# Nanobody mutations at the interface with an anti-sigma factor antagonist

The target is an anti-sigma factor antagonist from Actinomycetes: MSPLNIVTQNTSTGPVLQIVGDLDYFTAPELRESASELTLRTGQLLVMDLAGLEFCDSSGINALLGVRSVARAHSADTALAAVPANLLRILRIAGLDHVFTFLPHA

The starting nanobody, numbered sequentially along its chain, is: QVQLQESGGGLVQAGGSLRLSCAASERTSSIRVVGWFRQAPGREREFLAQIYLKYNITYYAESVKDRTTISRDNAKNTVYLEMNNLNADDTGIYFCAADWGYALEGEDDFDYWGQGTQVTVSS

Computed backbone of the complex, before any changes:
């Protein structure tokens, strides 16, 4: 019944989290839990696929940073794919464009 | 400062292939993505392909993806563009471009550009 749906896939470069729906204060814990369950290895790239993202507020952005913290604990990098234009603008204004790698799509 | 130099252009027969090289200066460690563009006379610059160097992640324009390959060598200083089954519409100046990691397939997303290499496809 959650307005957030997360699908995990594995690729040759690392895991992909497909994040669909609303990412906010109420759903952010689901993303953090999904990230904590990933098997990450040194040098991998964890991609958060935002093509299906319908809403994201400051709690959602903090959750994305939380996933990055999980990746960094395993010496892995993070990328955001298919970031909605309004979110990308907010991330750039916040100086977070140096924190994530951005990809056109997953 | 990064400097990019394309090579491998010239005259190619229709139905043939091209293989272009983009060589970067000694300061390649700060470059995370390299892309290829082209521009026909009187037309706007068109994205063809890009590669994220660390992870070898590639993206292609839909119009050319079935006949185009972007790659890099193991030395990580040279990026290649290969395109097969050329026709007259492929004539133009081909540019490589580079950026620090968030280029989203648009020319406005790339900070460094080569001078370009002419490719002419003969009928």
């Amino acid at each position: 019944m959650s307005p957030l749906n997360i699908v995990t896939q594995n690729t040759s470069t690392g895991p992909v989290l497909q994040i669909v729906g609303d990412l906010d204060y109420f759903t952010a814990p689901e993303l953090r839990e999904s990230a904590s369950e990933l098997t990450l290895r040194t040098g991998q790239l964890l991609v958060m696929d935002l093509a299906g993202l319908e809403f994201c507020d400051s709690s959602g952005i903090n959750a994305l940073l939380g996933v990055r913290s999980v990746a960094r604990a395993h010496s892995a990098d993070t990328a955001l794919a298919a970031v909605p234009a309004n979110l990308l603008r907010i991330l750039r204004i916040a100086g977070l464009d140096h924190v994530f790698t951005f990809l056109p799509h997953a | 400062q990064v400097q990019l130099q394309e090579s491998g252009g010239g005259l190619v027969q229709a139905g043939g292939s091209l293989r272009l090289s983009c060589a970067a200066s000694e300061r390649t460690s700060s470059i995370r993505v390299v892309g290829w563009f082209r521009q026909a006379p009187g037309r706007e610059r068109e994205f063809l392909a890009q590669i994220y160097l660390k992870y070898n992640i590639t993206y292609y324009a839909e119009s050319v993806k079935d006949r185009t390959t972007i790659s890099r060598d193991n030395a990580k200083n040279t990026v290649y563009l290969e395109m097969n089954n050329l026709n007259a519409d492929d004539t133009g100046i081909y540019f490589c471009a580079a950026d620090w990691g968030y280029a989203l397939e648009g020319e406005d997303d790339f900070d460094y550009w080569g001078q370009g290499t002419q490719v002419t496809v003969s009928s």

All structures and binding outcomes here are predictions, with no experimental measurements behind them.

## The CDR2 and CDR3 loops

The first candidate carries Q50Y+Y55N in CDR2. Binder Q50 only grazes target P104, whereas Y55 rests against target L45 and D77 and hydrogen-bonds to the latter. Put simply, the pair is predicted to make the binder stick far less tightly, and the starting design remains the template. No reliable pose emerges. Asparagine may be too short to replace the tyrosine, but its effect cannot be separated from that of Q50Y.

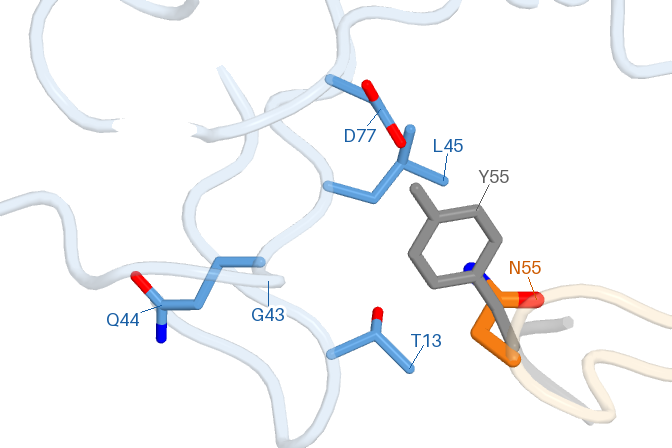
Y55N overlaid on the template's pose, with the old side chain gray, the new one orange and target T13, G43, Q44, L45 and D77 blue. Only one of the repeated predictions is pictured each time, with dashes for its possible hydrogen bonds; the text follows the consensus of the predictions, so the two can differ.

L104G removes a CDR3 side chain that lies across target F102, L103 and P104. With this mutation, the complex is expected to be about as stable as before, so the template stays. The glycine has no lasting contact, binder Y52 and Y59 lose some of theirs, and binder Y102 reaches target L88. The leucine appears dispensable despite its packing.

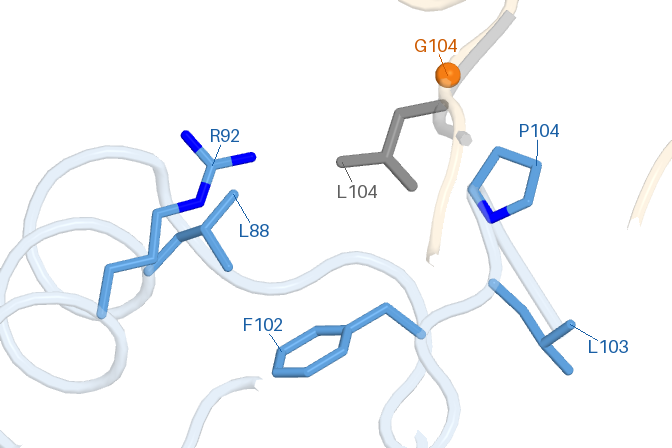
L104G with target L88, R92, F102, L103 and P104.

Y52S+D109E alters both loops. Binder Y52 contacts target T101, L103 and P104 and hydrogen-bonds to the backbone of target F102, while binder D109 just brushes target R92. The candidate is predicted to bind much worse and is dropped. It cannot be placed on the target with confidence. Serine may leave a gap where the ring sat, although D109E could also contribute.

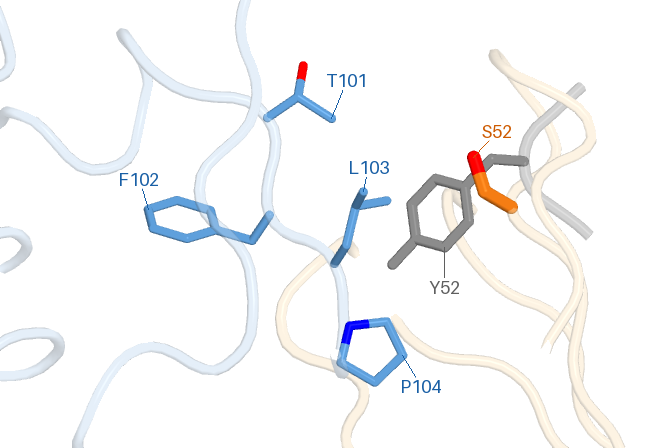
Y52S with target T101, F102, L103 and P104.

Q50Y+Y52M replaces the same tyrosine, together with the glutamine at the fringe of target P104. For predicted binding, the combination is very harmful, and again no dependable pose results. Methionine cannot supply the tyrosine's hydroxyl bond. However, both candidates containing Q50Y fare badly, so crowding at binder position 50 is also plausible.

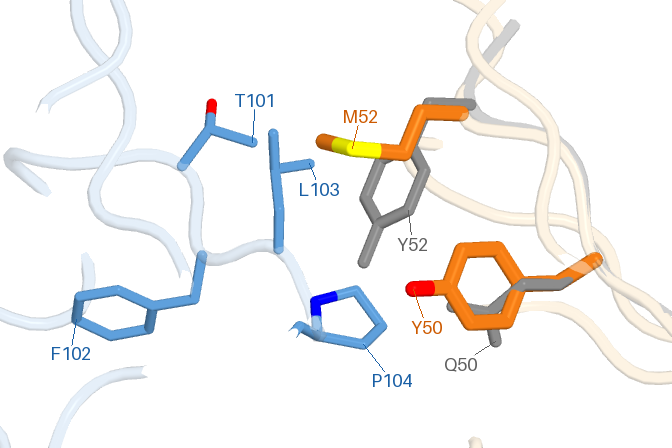
Q50Y+Y52M overlaid on the template's pose, with target T101, F102, L103 and P104.

Y102A trims a CDR3 ring that leans on target R92, D97 and F102. The binder is predicted to stick more tightly, and this candidate becomes the template. The alanine's backbone hydrogen-bonds to target R92, and binder L104 gains contact with target L88. Removing the ring probably lets the main chain settle closer to the target.

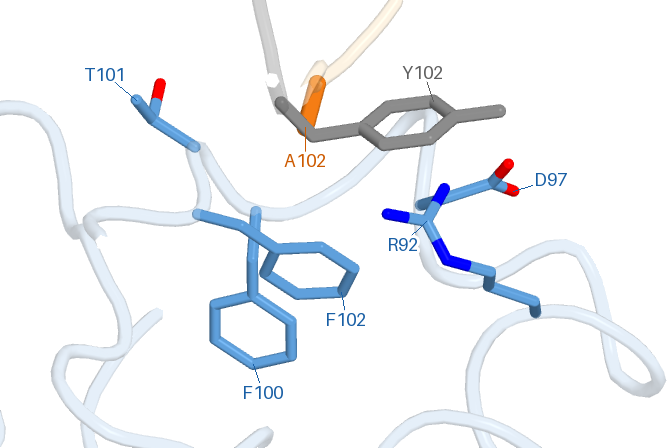
Y102A with target R92, D97, F100, T101 and F102.

Y52I exchanges the tyrosine that now touches target T101, F102 and L103 and bonds to the F102 backbone. If the binder acquires it, the modelled complex is less stable, so it is set aside. Isoleucine retains only target L103, while binder R32 gains a bond to the backbone of target F100. That gain apparently does not repay the lost tyrosine contacts in this template.

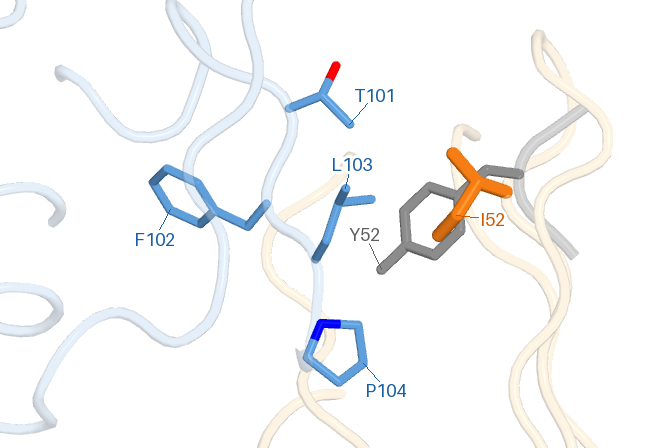
Y52I with target T101, F102, L103 and P104.

## CDR3 beside target R92 and D97, and the CDR2 flank

G101E adds an acidic side chain where the binder's glycine has no persistent contact. The prediction is worse binding, and the template is unchanged. The glutamate touches target H98 but sits near the negative charge of target D97. Binder A102 also loses its bond to target R92, and binder L104 leaves target P104. Charge repulsion and a displaced loop are likely contributors.

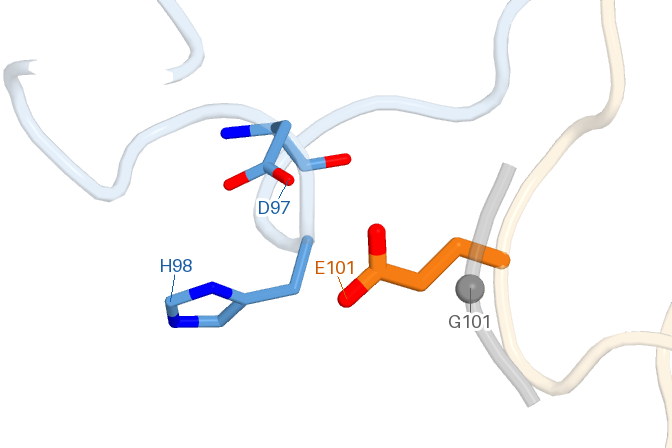
G101E with target D97 and H98.

G101S+L104G changes that same glycine and removes the leucine now lying against target L88, F102, L103 and P104. For computed binding, the pair is beneficial, and both mutations enter the template. Binder S101 hydrogen-bonds to target R92 through backbone and side chain, replacing the bond from binder A102, while G104 hardly reaches target P104. Binder A103 settles onto target L88 and F102, and binder E105 bonds to target H105. The new glycine may let the loop rearrange, but neither mutation is tested alone on this template.

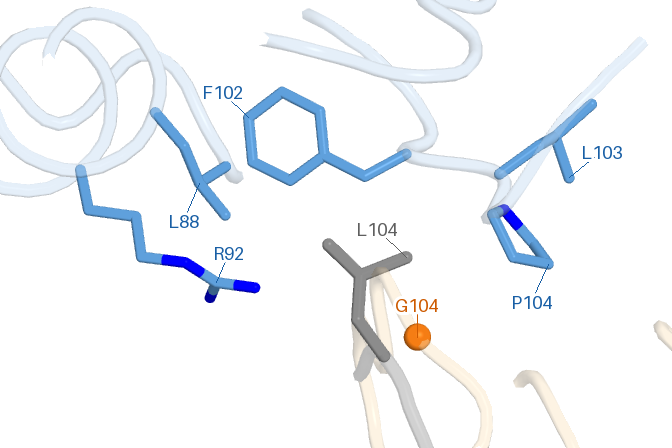
L104G with target L88, R92, F102, L103 and P104.

S101Q+A103M enlarges the serine bonded to target R92 and the alanine seated on target L88 and F102. In short, the binder is expected to hold the target far less tightly, and the pair is discarded. Methionine keeps the alanine's partners, but glutamine loses the R92 bonds and only skims target D97 and F102. Lost hydrogen bonding, added bulk or both may be responsible.

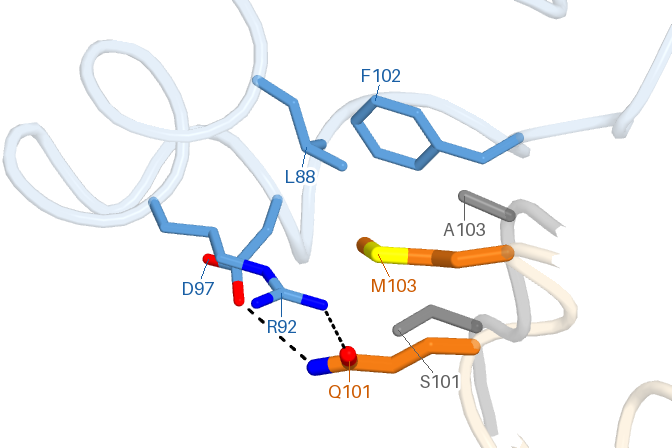
S101Q+A103M with target L88, R92, D97 and F102.

K54H+W100Q replaces a CDR2 lysine salt-bridged to target D77 and a CDR3 tryptophan in marginal contact with target D97 and H98. With both mutations, the complex is predicted to be less stable, and neither is kept. The new residues make no steady contact, and binder E105 loses its bond to target H105, although binder R32 bonds to the target backbone at H98 and F100. The missing salt bridge is one possible cause.

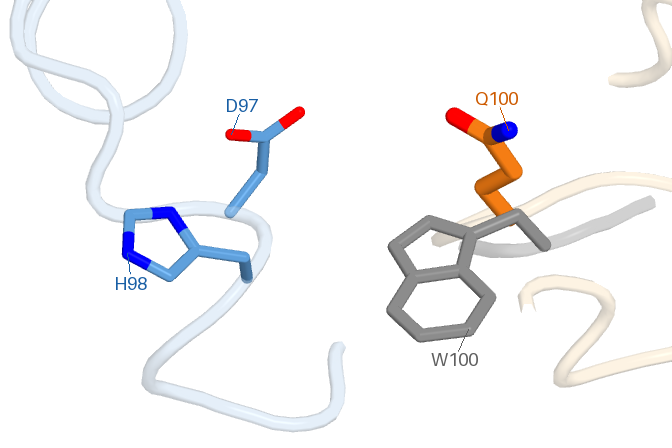
W100Q with target D97 and H98.

S101L puts a hydrophobic side chain in place of the serine that bonds to target R92. This candidate is computed to bind far worse and is not retained. Leucine lies against target R92 and F102 without the hydrogen bonds, and new contacts from binder R32 and W100 do not compensate. The position seems to suit a compact polar residue better than nonpolar bulk.

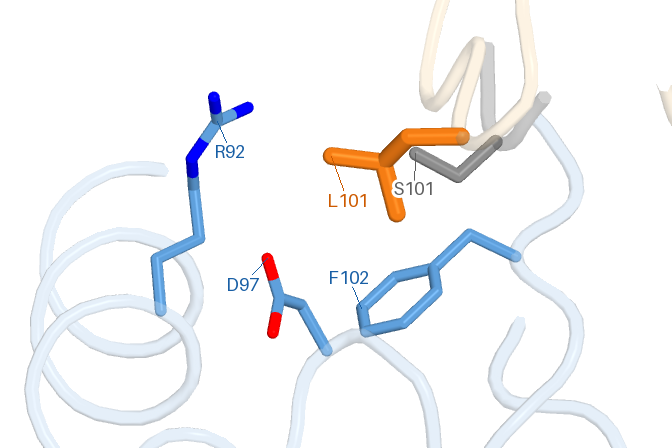
S101L with target R92, D97 and F102.

Y52I is next applied to the current template, where the tyrosine contacts target L103 and P104 and bonds to the backbone of target F102. For predicted binding, the mutation is beneficial, and it is carried forward. Isoleucine again touches only target L103, but now binder R32 bonds to the backbone of target D97 and binder Y55 reaches target T101. This template differs from the one that disfavored Y52I only by G101S+L104G, which suggests that the reshaped CDR3 changes what CDR2 needs.

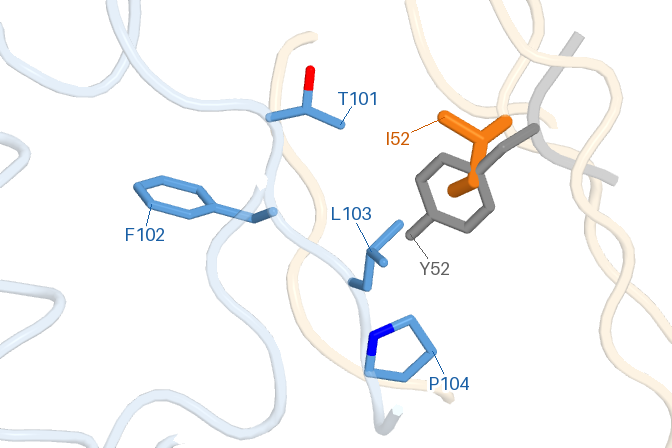
Y52I with target T101, F102, L103 and P104.

## CDR3 against target L88 and F102

S101F+A103S alters the serine, which bonds to target R92 and now touches target F102, and the alanine on target L88 and F102. Assuming the binder acquires both, the modelled complex is far less stable, so the template stands. Phenylalanine meets target R92 and D97 without hydrogen bonds, binder S103 scarcely reaches the alanine's partners, and binder W100 leaves target H98. The pair probably weakens a polar and a nonpolar contact at once.

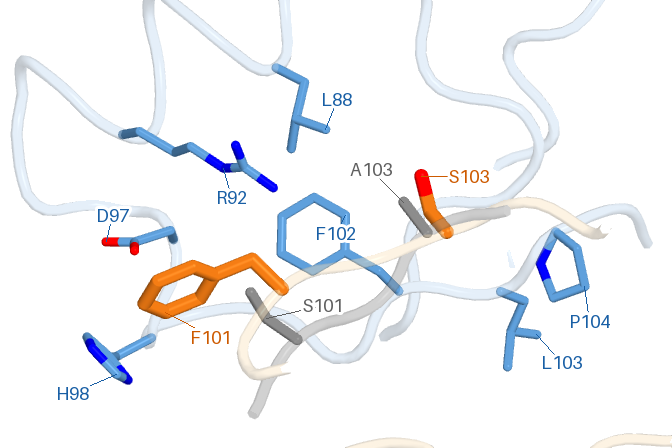
S101F+A103S with target L88, R92, D97, H98, F102, L103 and P104.

A103Q changes only the alanine on target L88 and F102. The candidate is predicted to bind worse and is dropped. Glutamine keeps L88 but loses F102. Binder R32 and W100 find new contacts, while binder K54 loses its salt bridge and S101 its backbone bond to target R92. A longer side chain appears to shift the binder on the target.

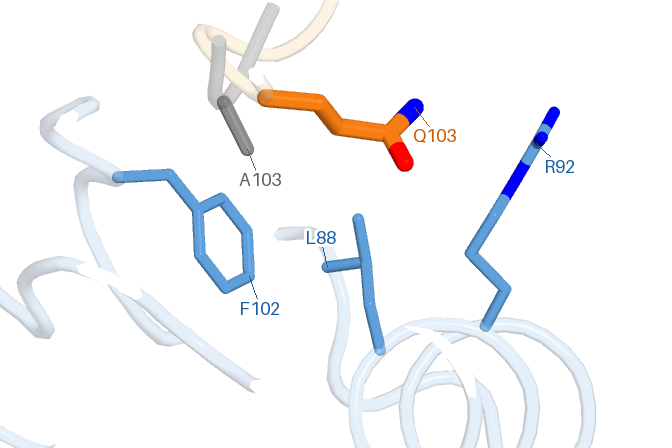
A103Q with target L88, R92 and F102.

A103T places a small branched residue at the same contact with target L88 and F102. For modelled binding, it is very harmful, and alanine stays. Threonine touches only L88, and binder S101 loses both its backbone and side-chain bonds to target R92. Branching next to the main chain may be especially hard to accommodate here.

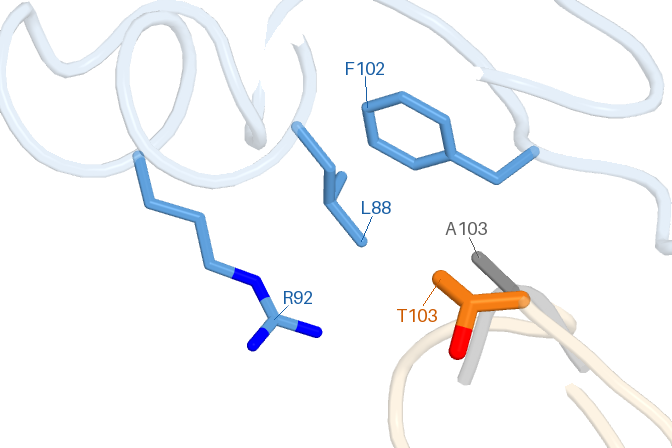
A103T with target L88, R92 and F102.

A103R swaps the methyl group on target L88 and F102 for a long, positively charged chain. Put simply, the binder is predicted to stick less tightly, and the template is retained. Like glutamine, arginine keeps only L88, and the binder loses the K54 salt bridge and the S101 backbone bond. The resemblance points to size more than charge.

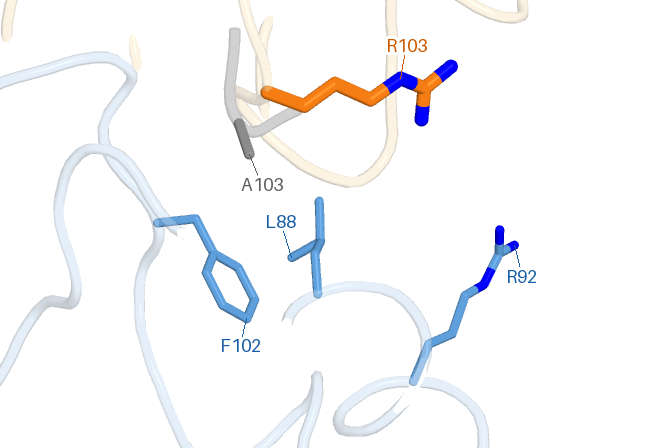
A103R with target L88, R92 and F102.

S101E+A103E puts acids in place of the serine at target R92 and F102 and the alanine at target L88 and F102. The resulting complex is expected to be far less stable, and the pair is rejected. Both glutamates form salt bridges with target R92, while binder E101 touches target F102 and binder E103 touches target L88. These contacts do not explain the outcome, though burying neighboring charges may be costly.

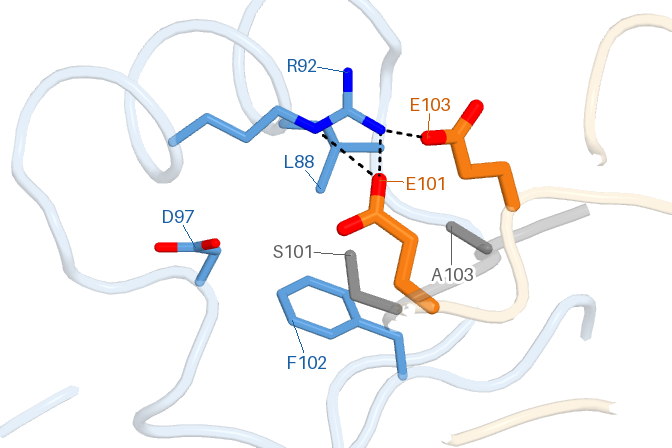
S101E+A103E with target L88, R92, D97 and F102.

## CDR1 and CDR3 around target D97

R32D+S101N replaces the CDR1 arginine bonded to the backbone of target D97 and the serine engaging target R92 and F102. The prediction is better binding, and the candidate becomes the template. Binder D32 has no lasting contact, and binder K54 loses its salt bridge. Binder N101, however, hydrogen-bonds to the target backbone at D97, F100 and F102 and rests against F102. Its short amide, both donor and acceptor, plausibly matches this stretch of main chain, although R32D may share the credit.

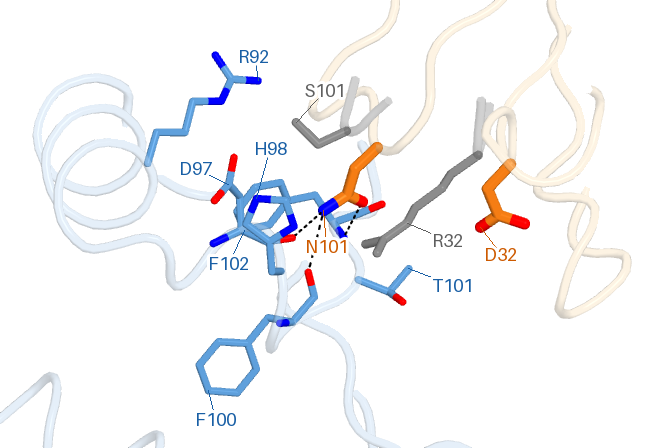
R32D+S101N with target R92, D97, H98, F100, T101 and F102.

W100Y substitutes a smaller aromatic ring for the tryptophan now resting on target D97 and H98. For predicted binding, it is of little consequence, and the template keeps tryptophan. Tyrosine makes no steady contact, while binder N101 gains one with target T101. The tryptophan's contribution is probably modest, or offset by that gain.

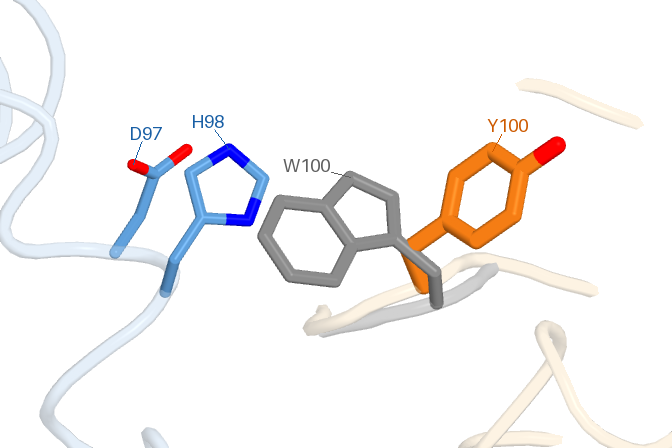
W100Y with target D97 and H98.

## The whole interface

The best design carries R32D+Y52I+G101N+Y102A+L104G relative to the start. It is predicted to bind far better than the starting nanobody, and its interface is modelled with confidence.

Its sequence is: QVQLQESGGGLVQAGGSLRLSCAASERTSSIDVVGWFRQAPGREREFLAQIILKYNITYYAESVKDRTTISRDNAKNTVYLEMNNLNADDTGIYFCAADWNAAGEGEDDFDYWGQGTQVTVSS

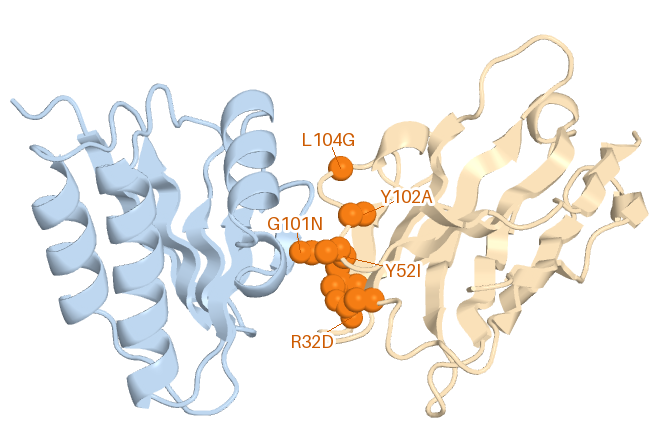
The final complex, with the target pale blue, the binder pale orange and side chains that differ from the start as orange spheres.

The predictions favor a CDR3 with small side chains at binder positions 101 to 104. Position 101 suits a compact hydrogen-bonding residue, either serine facing target R92 or, in the best design alongside D32, asparagine facing the target backbone at D97, F100 and F102. Alanine is preferred to tyrosine at binder position 102. Binder A103 fits target L88 and F102 better than any replacement tried, with glycine next to it at 104. On either side, binder W100 covers target D97 and H98, though tyrosine does about as well, and binder E105 contacts target P104 and bonds to H105.

In CDR2, the favored design keeps tyrosines that both pack and hydrogen-bond: Y55 at target L45, D77 and T101, and Y59, which is never varied, at target P104 and H105. Binder I52 supplies a hydrophobic contact with target L103, but is favored only once CDR3 carries G101S+L104G.

The predictions disfavor bulky or acidic residues at binder position 101 and anything larger than alanine at 103, even when salt bridges result. Q50Y and the pairs containing Y52S or K54H also warrant caution, although none of these mutations is examined alone.